Reshaping a nanobody against a MoaD/ThiS family protein

The starting design is a nanobody that rests all three of its binding loops on a MoaD/ThiS family protein from Cellvibrionales, covering a helix and the loop beside it. Every structure and binding effect described here is computed, and none has been measured.

Target sequence: MINLLFFGRLGDFAKNVPDTIDASTPREIIEFLQQDFPILAAELRDPHVLIAVNKSIADWDSELTDDCEVAFLPPVTGG

Starting design: QVQLQESGGGLVQAGGSLRLTCALSERIPNSYKVGWFRQPPGKEREFVASLSWLVGRAHYTDSVKGRFTISRDNAENTLYLQMNSLKTEDTAVYYCAAGSVYKRDTVEGVEYWGQGTQVTVSS

Here is the predicted structure of the unmutated complex.
């Protein structure tokens, strides 16, 4: 199982998303979220959204290990 | 309501093969996984294998890796478990199971159960 985190405004779209998911890549996570949370999935497809796995920057096809943490971060804004 | 019906169990000699089939009464949501659990005599029900319905990724418990293969037929809405190189410790009632990808591969995470099919492996 993969632990899910949604930072910043992405959290506003993720209120009902469970904390964990059975997936092997961040791309698979979006494919499942598209089924159940299509608005969140659309926001995650923004090419400026960053993916971190265990606090290290990763990509959509990074292989995930059991119990790792996947975080989705919105584009950085200057404020 | 999804109903799961197993078939293909029976008696087989050690080293032999069996193929279990699970018929699903209707399509399950794409964010579900399907799989097999088993209950050996005198033991708790334990995870064997799972397959995510949308992406087709399989997971196996360590004791069956390389010997068991989980697969599906989308057109017939069926799940299979090919069991090769069977050992006496594989003797159990095998259950088809379905649940959300948001749940662990545990008894508590399963939403739908089949009735079970007996597999007996003789020495």
């Amino acid at each position: 199982m993969i632990n899910l985190l949604f930072f910043g405004r992405l959290g506003d779209f993720a209120k009902n998303v469970p904390d964990t998911i059975d997936a092997s890549t961040p791309r698979e996570i979006i494919e499942f979220l598209q089924q159940d949370f299509p608005i969140l999935a659309a926001e995650l497809r923004d090419p400026h959204v960053l993916i971190a796995v265990n606090k290290s920057i990763a990509d959509w096809d990074s292989e995930l290990t059991d119990d790792c943490e996947v975080a989705f971060l919105p584009p950085v804004t200057g404020g | 309501q999804v109903q799961l019906q197993e078939s293909g169990g029976g008696l087989v000699q050690a080293g032999g093969s069996l193929r279990l089939t699970c018929a699903l009464s209707e399509r399950i949501p794409n964010s579900y996984k399907v799989g097999w659990f088993r209950q050996p005599p005198g033991k708790e029900r334990e995870f064997v294998a799972s397959l995510s319905w949308l992406v087709g990724r399989a997971h196996y418990t360590d004791s069956v890796k390389g010997r068991f293969t989980i697969s599906r037929d989308n057109a017939e809405n069926t799940l299979y478990l090919q069991m090769n190189s069977l050992k006496t410790e594989d003797t159990a009632v095998y259950y088809c199971a379905a649940g959300s990808v948001y749940k662990r591969d545990t008894v508590e995470g399963v939403e739908y159960w089949g009735q079970g099919t007996q597999v007996t492996v003789s020495s």

Numbering runs sequentially along each chain, with no antibody scheme, and residues belong to the binder unless marked as the target's. From CDR1, N30 and S31 hydrogen-bond to target Q35 and D36. From CDR2, S52, L54 and V55 gather around target F32 on the helix, while R57 pairs with target E28. CDR3 lies along the target's loop, where target D22 meets K33, H59 and the backbone of V101. Each design is built from the best so far, the incumbent, and compared with it.

Q: R57 forms a salt bridge with target E28 and a hydrogen bond with target S24, while V101 sits against target I21 and F32. Does R57H+V101L push predicted affinity up or down?

A: Down, by a lot, and no reliable binding pose emerges. Histidine is shorter than arginine and mostly neutral, and leucine may crowd the valine's space, so either substitution could be responsible.

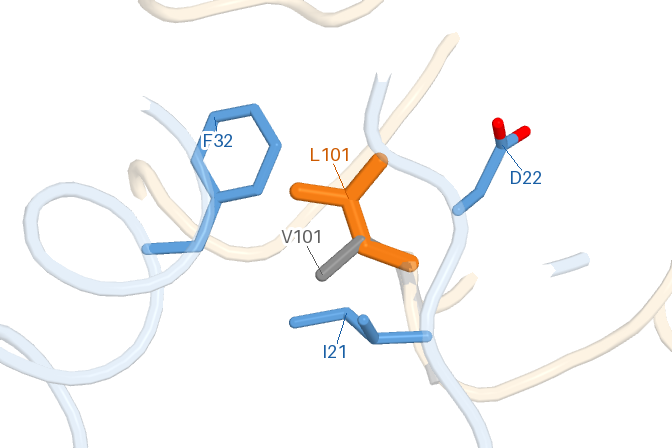
V101L beside target I21, D22 and F32, with the old side chain in gray, the new one in orange and target residues in blue. In every panel, a dashed line is a polar contact in that particular model; a bond that most other predictions lack is treated as absent in the text.

Q: R104 leans on target M1 and pairs with target D67. What is the predicted effect of R104F on binding?

A: Strongly negative. The nanobody has no convincing placement on the target. A rigid, uncharged ring may fit this spot poorly, though there are no dependable contacts to confirm it.

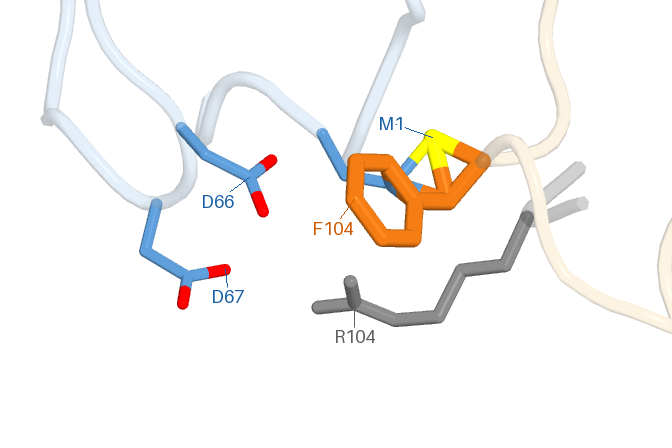
R104F with target M1, D66 and D67.

Q: K33 lies against target D22 and forms a salt bridge with it. Which way is K33D expected to shift affinity?

A: Downward, with a steep predicted drop and no settled pose. The likely reason is that reversing the charge turns an attraction into a repulsion between two carboxylates.

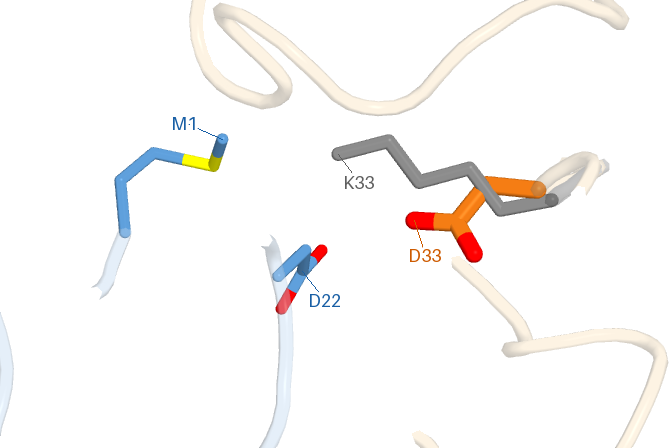
K33D overlaid on the earlier design's pose, with target M1 and D22.

Q: R104Y puts tyrosine in place of the arginine that touches target M1 and D67. What does it do to computed affinity?

A: It lowers it. Y104 still rests on target M1, and the backbone of Y102 gains a hydrogen bond to target T20, but the salt bridge is gone. The ring apparently offers too little in exchange.

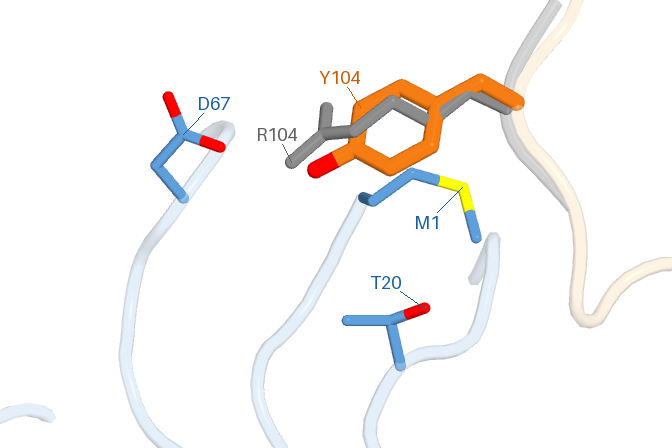
R104Y with target M1, T20 and D67.

Q: D105 sits near target D22, which carries the same negative charge. Would you expect D105Y to move affinity up or down?

A: Neither, it seems: predicted binding is about the same, and the starting design remains the incumbent. Y105 makes no lasting contact with the target. R104 gains a salt bridge to target D66 while H59 loses its hydrogen bond to target D22, so the gains and losses may cancel.

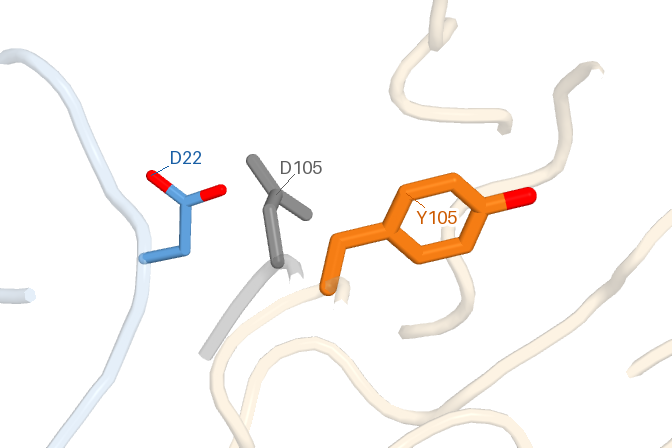
D105Y with target D22.

Q: S31 and Y102 both hydrogen-bond to target D36, and the tyrosine also lies against target P18 and I21. What effect does S31N+Y102L have on modelled binding?

A: A large negative one, with no trustworthy pose. Leucine lacks tyrosine's flat ring and reach, and asparagine needs more room than serine, but this design cannot separate the two effects.

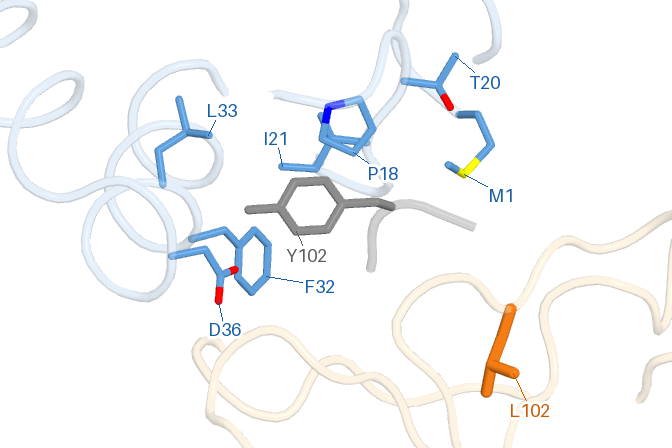
Y102L overlaid on the earlier design's pose, with target residues including P18, I21 and D36.

Q: R104M swaps the arginine contacting target M1 and D67 for a flexible, neutral side chain. In which direction does predicted affinity move?

A: Downward, and sharply. No clear pose is found. Methionine resembles arginine's greasy stem but cannot form a salt bridge, which suggests that a long nonpolar chain is not enough here.

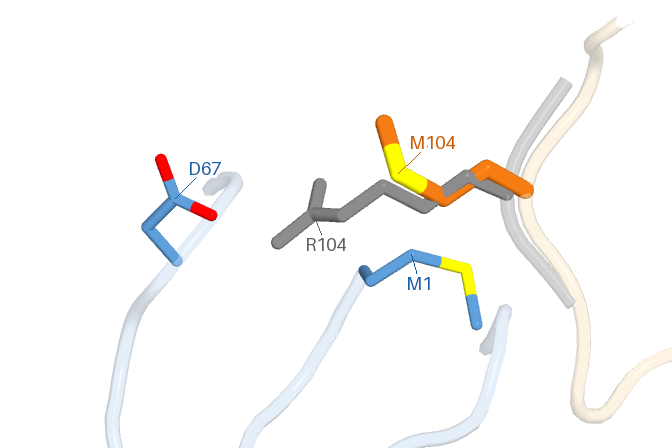
R104M with target M1 and D67.

Q: Y102 spans target P18, I21 and D36. What does Y102E do to expected affinity?

A: It lowers it greatly, leaving the binder's placement uncertain. Glutamate would take the ring away from a nonpolar patch and bring a negative charge near target D36, and both are plausible costs.

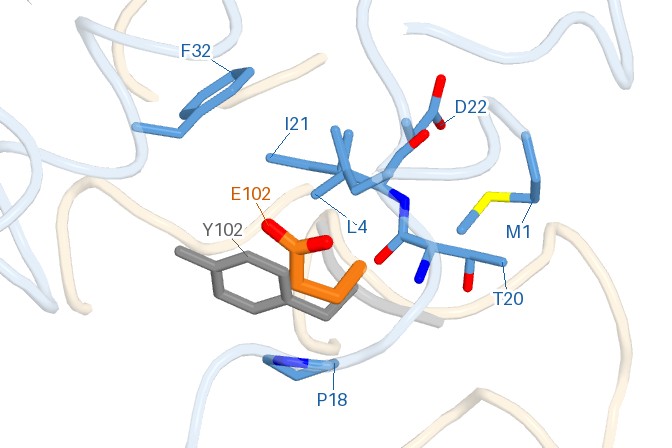
Y102E overlaid on the earlier design's pose, with target residues including P18, T20, I21 and F32.

Q: S31 hydrogen-bonds to target D36, and V55 rests on target E28 and F32. Does S31Y+V55K send computed affinity up or down?

A: Far down. Y31 touches target Q35 and D36 without the hydrogen bond. K55 stays against target E28 and pairs with target E31, but leaves target F32. R57 also loses its salt bridge to target E28, and L54 its contact with target Q35. The new charge pair probably cannot repay these losses, though neither substitution can be blamed alone.

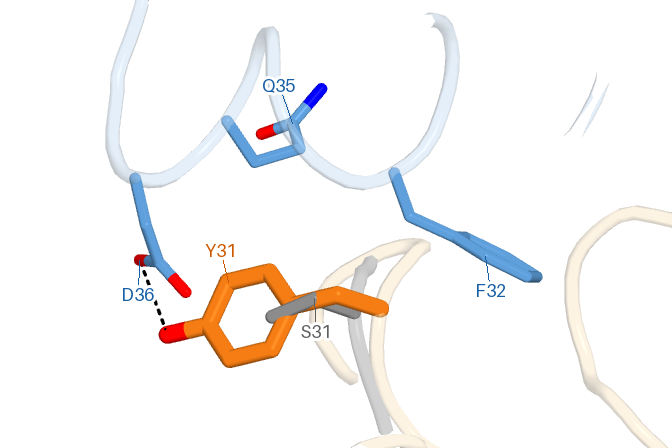
S31Y with target F32, Q35 and D36.

Q: S52 touches only target F32. What is the predicted effect of S52K on binding?

A: Positive, and this design becomes the incumbent. K52 keeps the contact with target F32, forms salt bridges with target D22 and E28, and hydrogen-bonds to target S24. Lysine seems to suit the site twice over, with a carbon chain for the aromatic ring and a charged tip for the acids. That apparently outweighs L54 losing touch with target Q35 and H59 losing its bond to target D22.

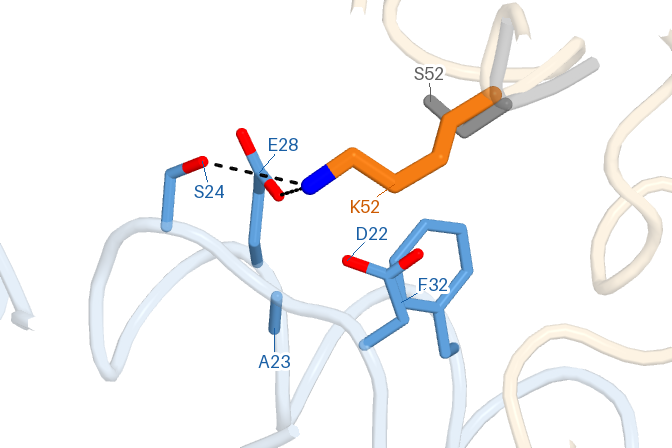
S52K with target D22, A23, S24, E28 and F32.

Q: In the new incumbent, Y102 contacts target P18, I21 and L33 and hydrogen-bonds to target D36. Which way does Y102F shift modelled affinity?

A: Steeply downward, with no reliable pose. Only the hydroxyl is removed, so it may help seat the ring in this design, perhaps through the bond to target D36. Without a pose, that remains a guess.

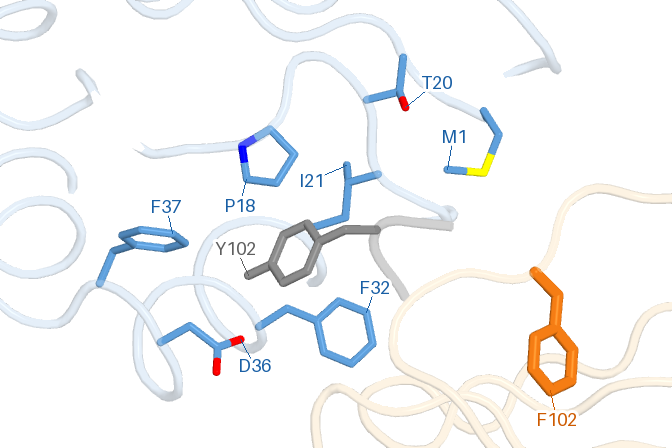
Y102F overlaid on the earlier design's pose, with target residues including P18, I21, D36 and F37.

Q: H59 now has no stable target contact, and R104 touches only target M1. What does H59K+R104P do to predicted affinity?

A: It raises it, and both substitutions join S52K in the incumbent. K59 adds a salt bridge to target D22, and P104 keeps the contact with target M1. L54 returns to target Q35 as S31 leaves it. The added charge pair may help, and proline may stiffen CDR3 at little cost now that the arginine has no salt bridge to lose. Their separate shares are unknown.

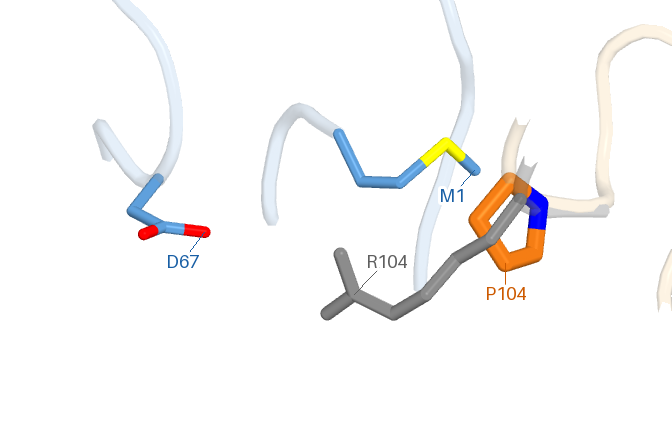
R104P with target M1 and D67.

Q: K52 engages target D22, S24, E28 and F32, and P104 rests on target M1. Is K52L+P104R predicted to push affinity up or down?

A: Down. L52 still touches target D22 and F32, but without the salt bridges or hydrogen bond, and R104 contacts target M1. N30 loses its hydrogen bond to target Q35, and R57 its packing against target E28. Losing the charge at position 52 is a likely cause, given the S52K result, although removing the proline may contribute.

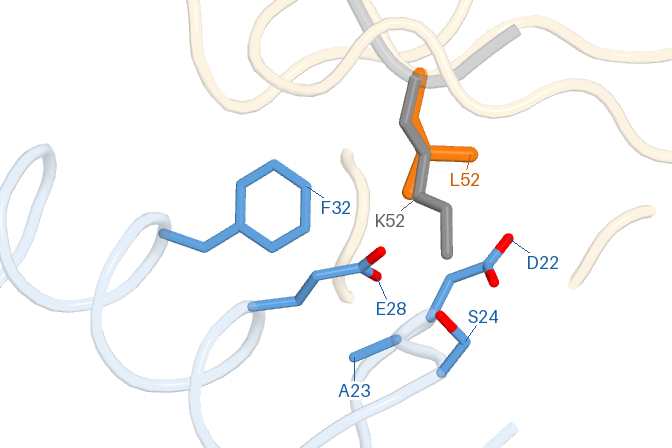
K52L with target D22, A23, S24, E28 and F32.

Q: L54 lies across the helix, touching target E31, F32 and Q35. What is the computed effect of L54N on binding?

A: Negative. N54 only grazes target E31 and F32, V55 comes off target F32, and N30 lets go of target Q35. S31 picks up contacts with target F32 and Q35, and Y102 bonds to the backbone of target F32, seemingly without making up the difference. A polar amide probably covers this nonpolar spot poorly.

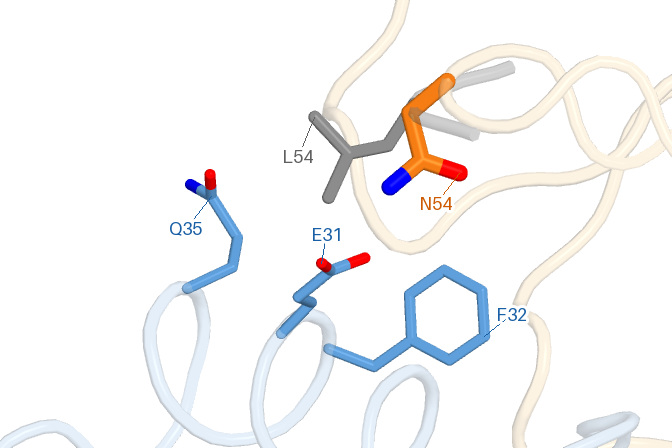
L54N with target E31, F32 and Q35.

Q: V101 nestles against target I21 and F32 and shares a backbone hydrogen bond with target D22. In which direction does V101Y move expected affinity?

A: Downward, by a wide margin. Y101 keeps the backbone bond and the contact with target F32 but loses target I21. N30 also loses its hydrogen bond to target Q35, and Y102 its packing against target D36. The ring is probably too bulky for the space and displaces its neighbors.

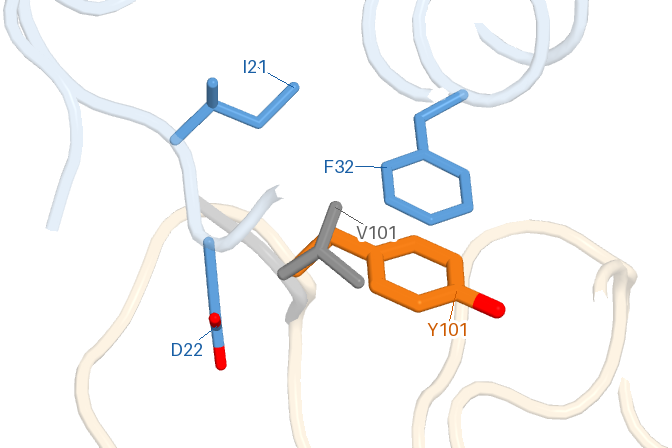
V101Y with target I21, D22 and F32.

Q: S31 and Y102 still both hydrogen-bond to target D36, with the ring against target P18 and I21. What does S31G+Y102F do to modelled affinity?

A: It lowers it. F102 lies against target P18, I21 and L33, while G31 just brushes target F32. Neither bonds to target D36, and both N30 and L54 lose target Q35. The pair appears to loosen the hold on that end of the helix.

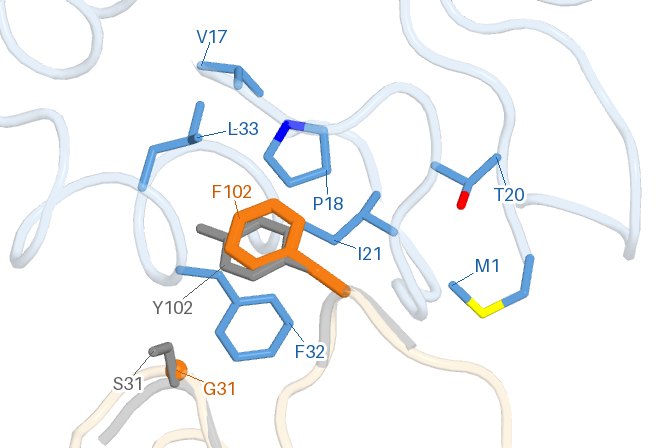
Y102F and S31G with target residues including P18, I21, F32 and L33.

Q: Y102 contacts target P18, I21 and D36, and P104 contacts target M1. Does Y102K+P104S take predicted affinity up or down?

A: A long way down, and no convincing pose remains. Lysine could in principle pair with target D36, but it lacks a broad ring, and serine may make the loop floppier. Either change could matter.

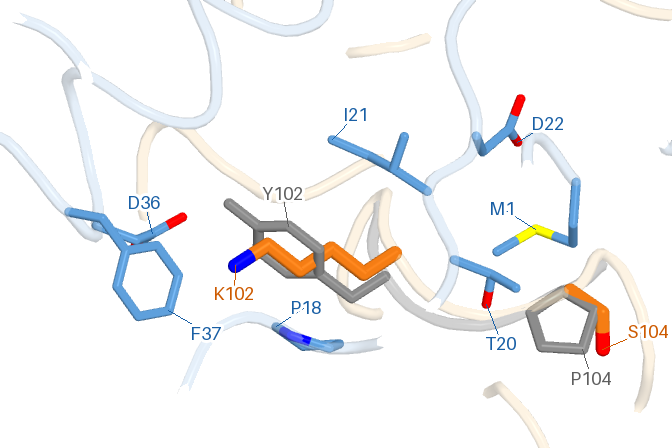
Y102K and P104S overlaid on the earlier design's pose, with target residues including M1, P18, I21 and D36.

Q: L54V shortens the leucine that touches target E31, F32 and Q35. What is its predicted effect on binding?

A: Positive, making this the incumbent. V54 touches only target F32. N30 gains hydrogen bonds to the backbone of target E31 and, through its own backbone, to target Q35. K52 trades its bond to target S24 for one to the backbone of target D22. Both S31 and Y102 lose their hydrogen bonds to target D36, so those are dispensable in this pose. A smaller side chain that is still nonpolar may let the loops settle more favorably.

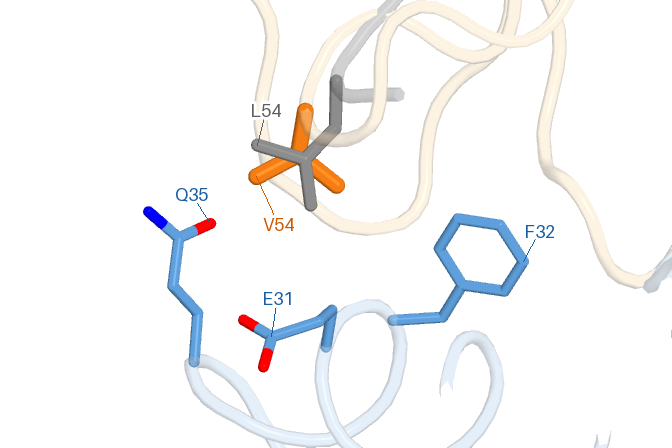
L54V with target E31, F32 and Q35.

The best design overall carries S52K+L54V+H59K+R104P. It is predicted to bind far better than the starting design, and its interface is modelled with confidence.

Final design: QVQLQESGGGLVQAGGSLRLTCALSERIPNSYKVGWFRQPPGKEREFVASLKWVVGRAKYTDSVKGRFTISRDNAENTLYLQMNSLKTEDTAVYYCAAGSVYKPDTVEGVEYWGQGTQVTVSS

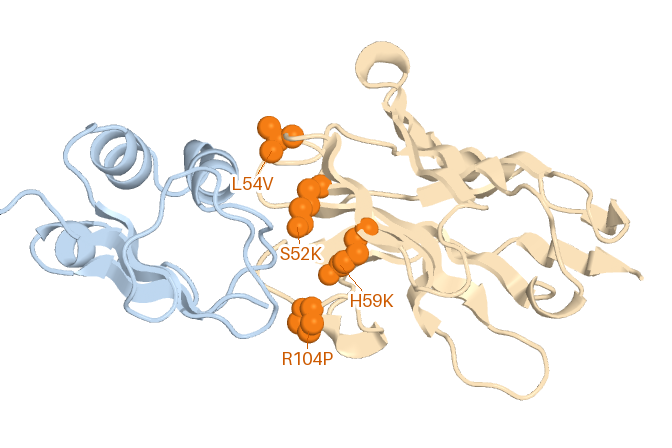
The whole final complex, with the target in pale blue, the binder in pale orange and the side chains that differ from the start as orange spheres.

The predictions favor a binder that brings positive charge to this target's acids and compact nonpolar side chains to its exposed hydrophobic residues. K33, K52 and K59 surround target D22, and R57 pairs with target E28. Valines at 54, 55 and 101 cover target F32, with V101 also touching target I21 and bonding to the loop's backbone, while N30 holds the helix at target E31 and Q35. Position 102 favors tyrosine against target P18 and I21, since every design that replaces it fares worse, even with phenylalanine. At 104, proline does well alongside K59, whereas aromatic residues and methionine fall short of arginine.

The changes to avoid, by these same predictions, are an acid at 33, a polar amide at 54, a bulky ring at 101 and the loss of Y102. Designs that remove the charge at 52 or 57 also fare worse, although each carries a second substitution.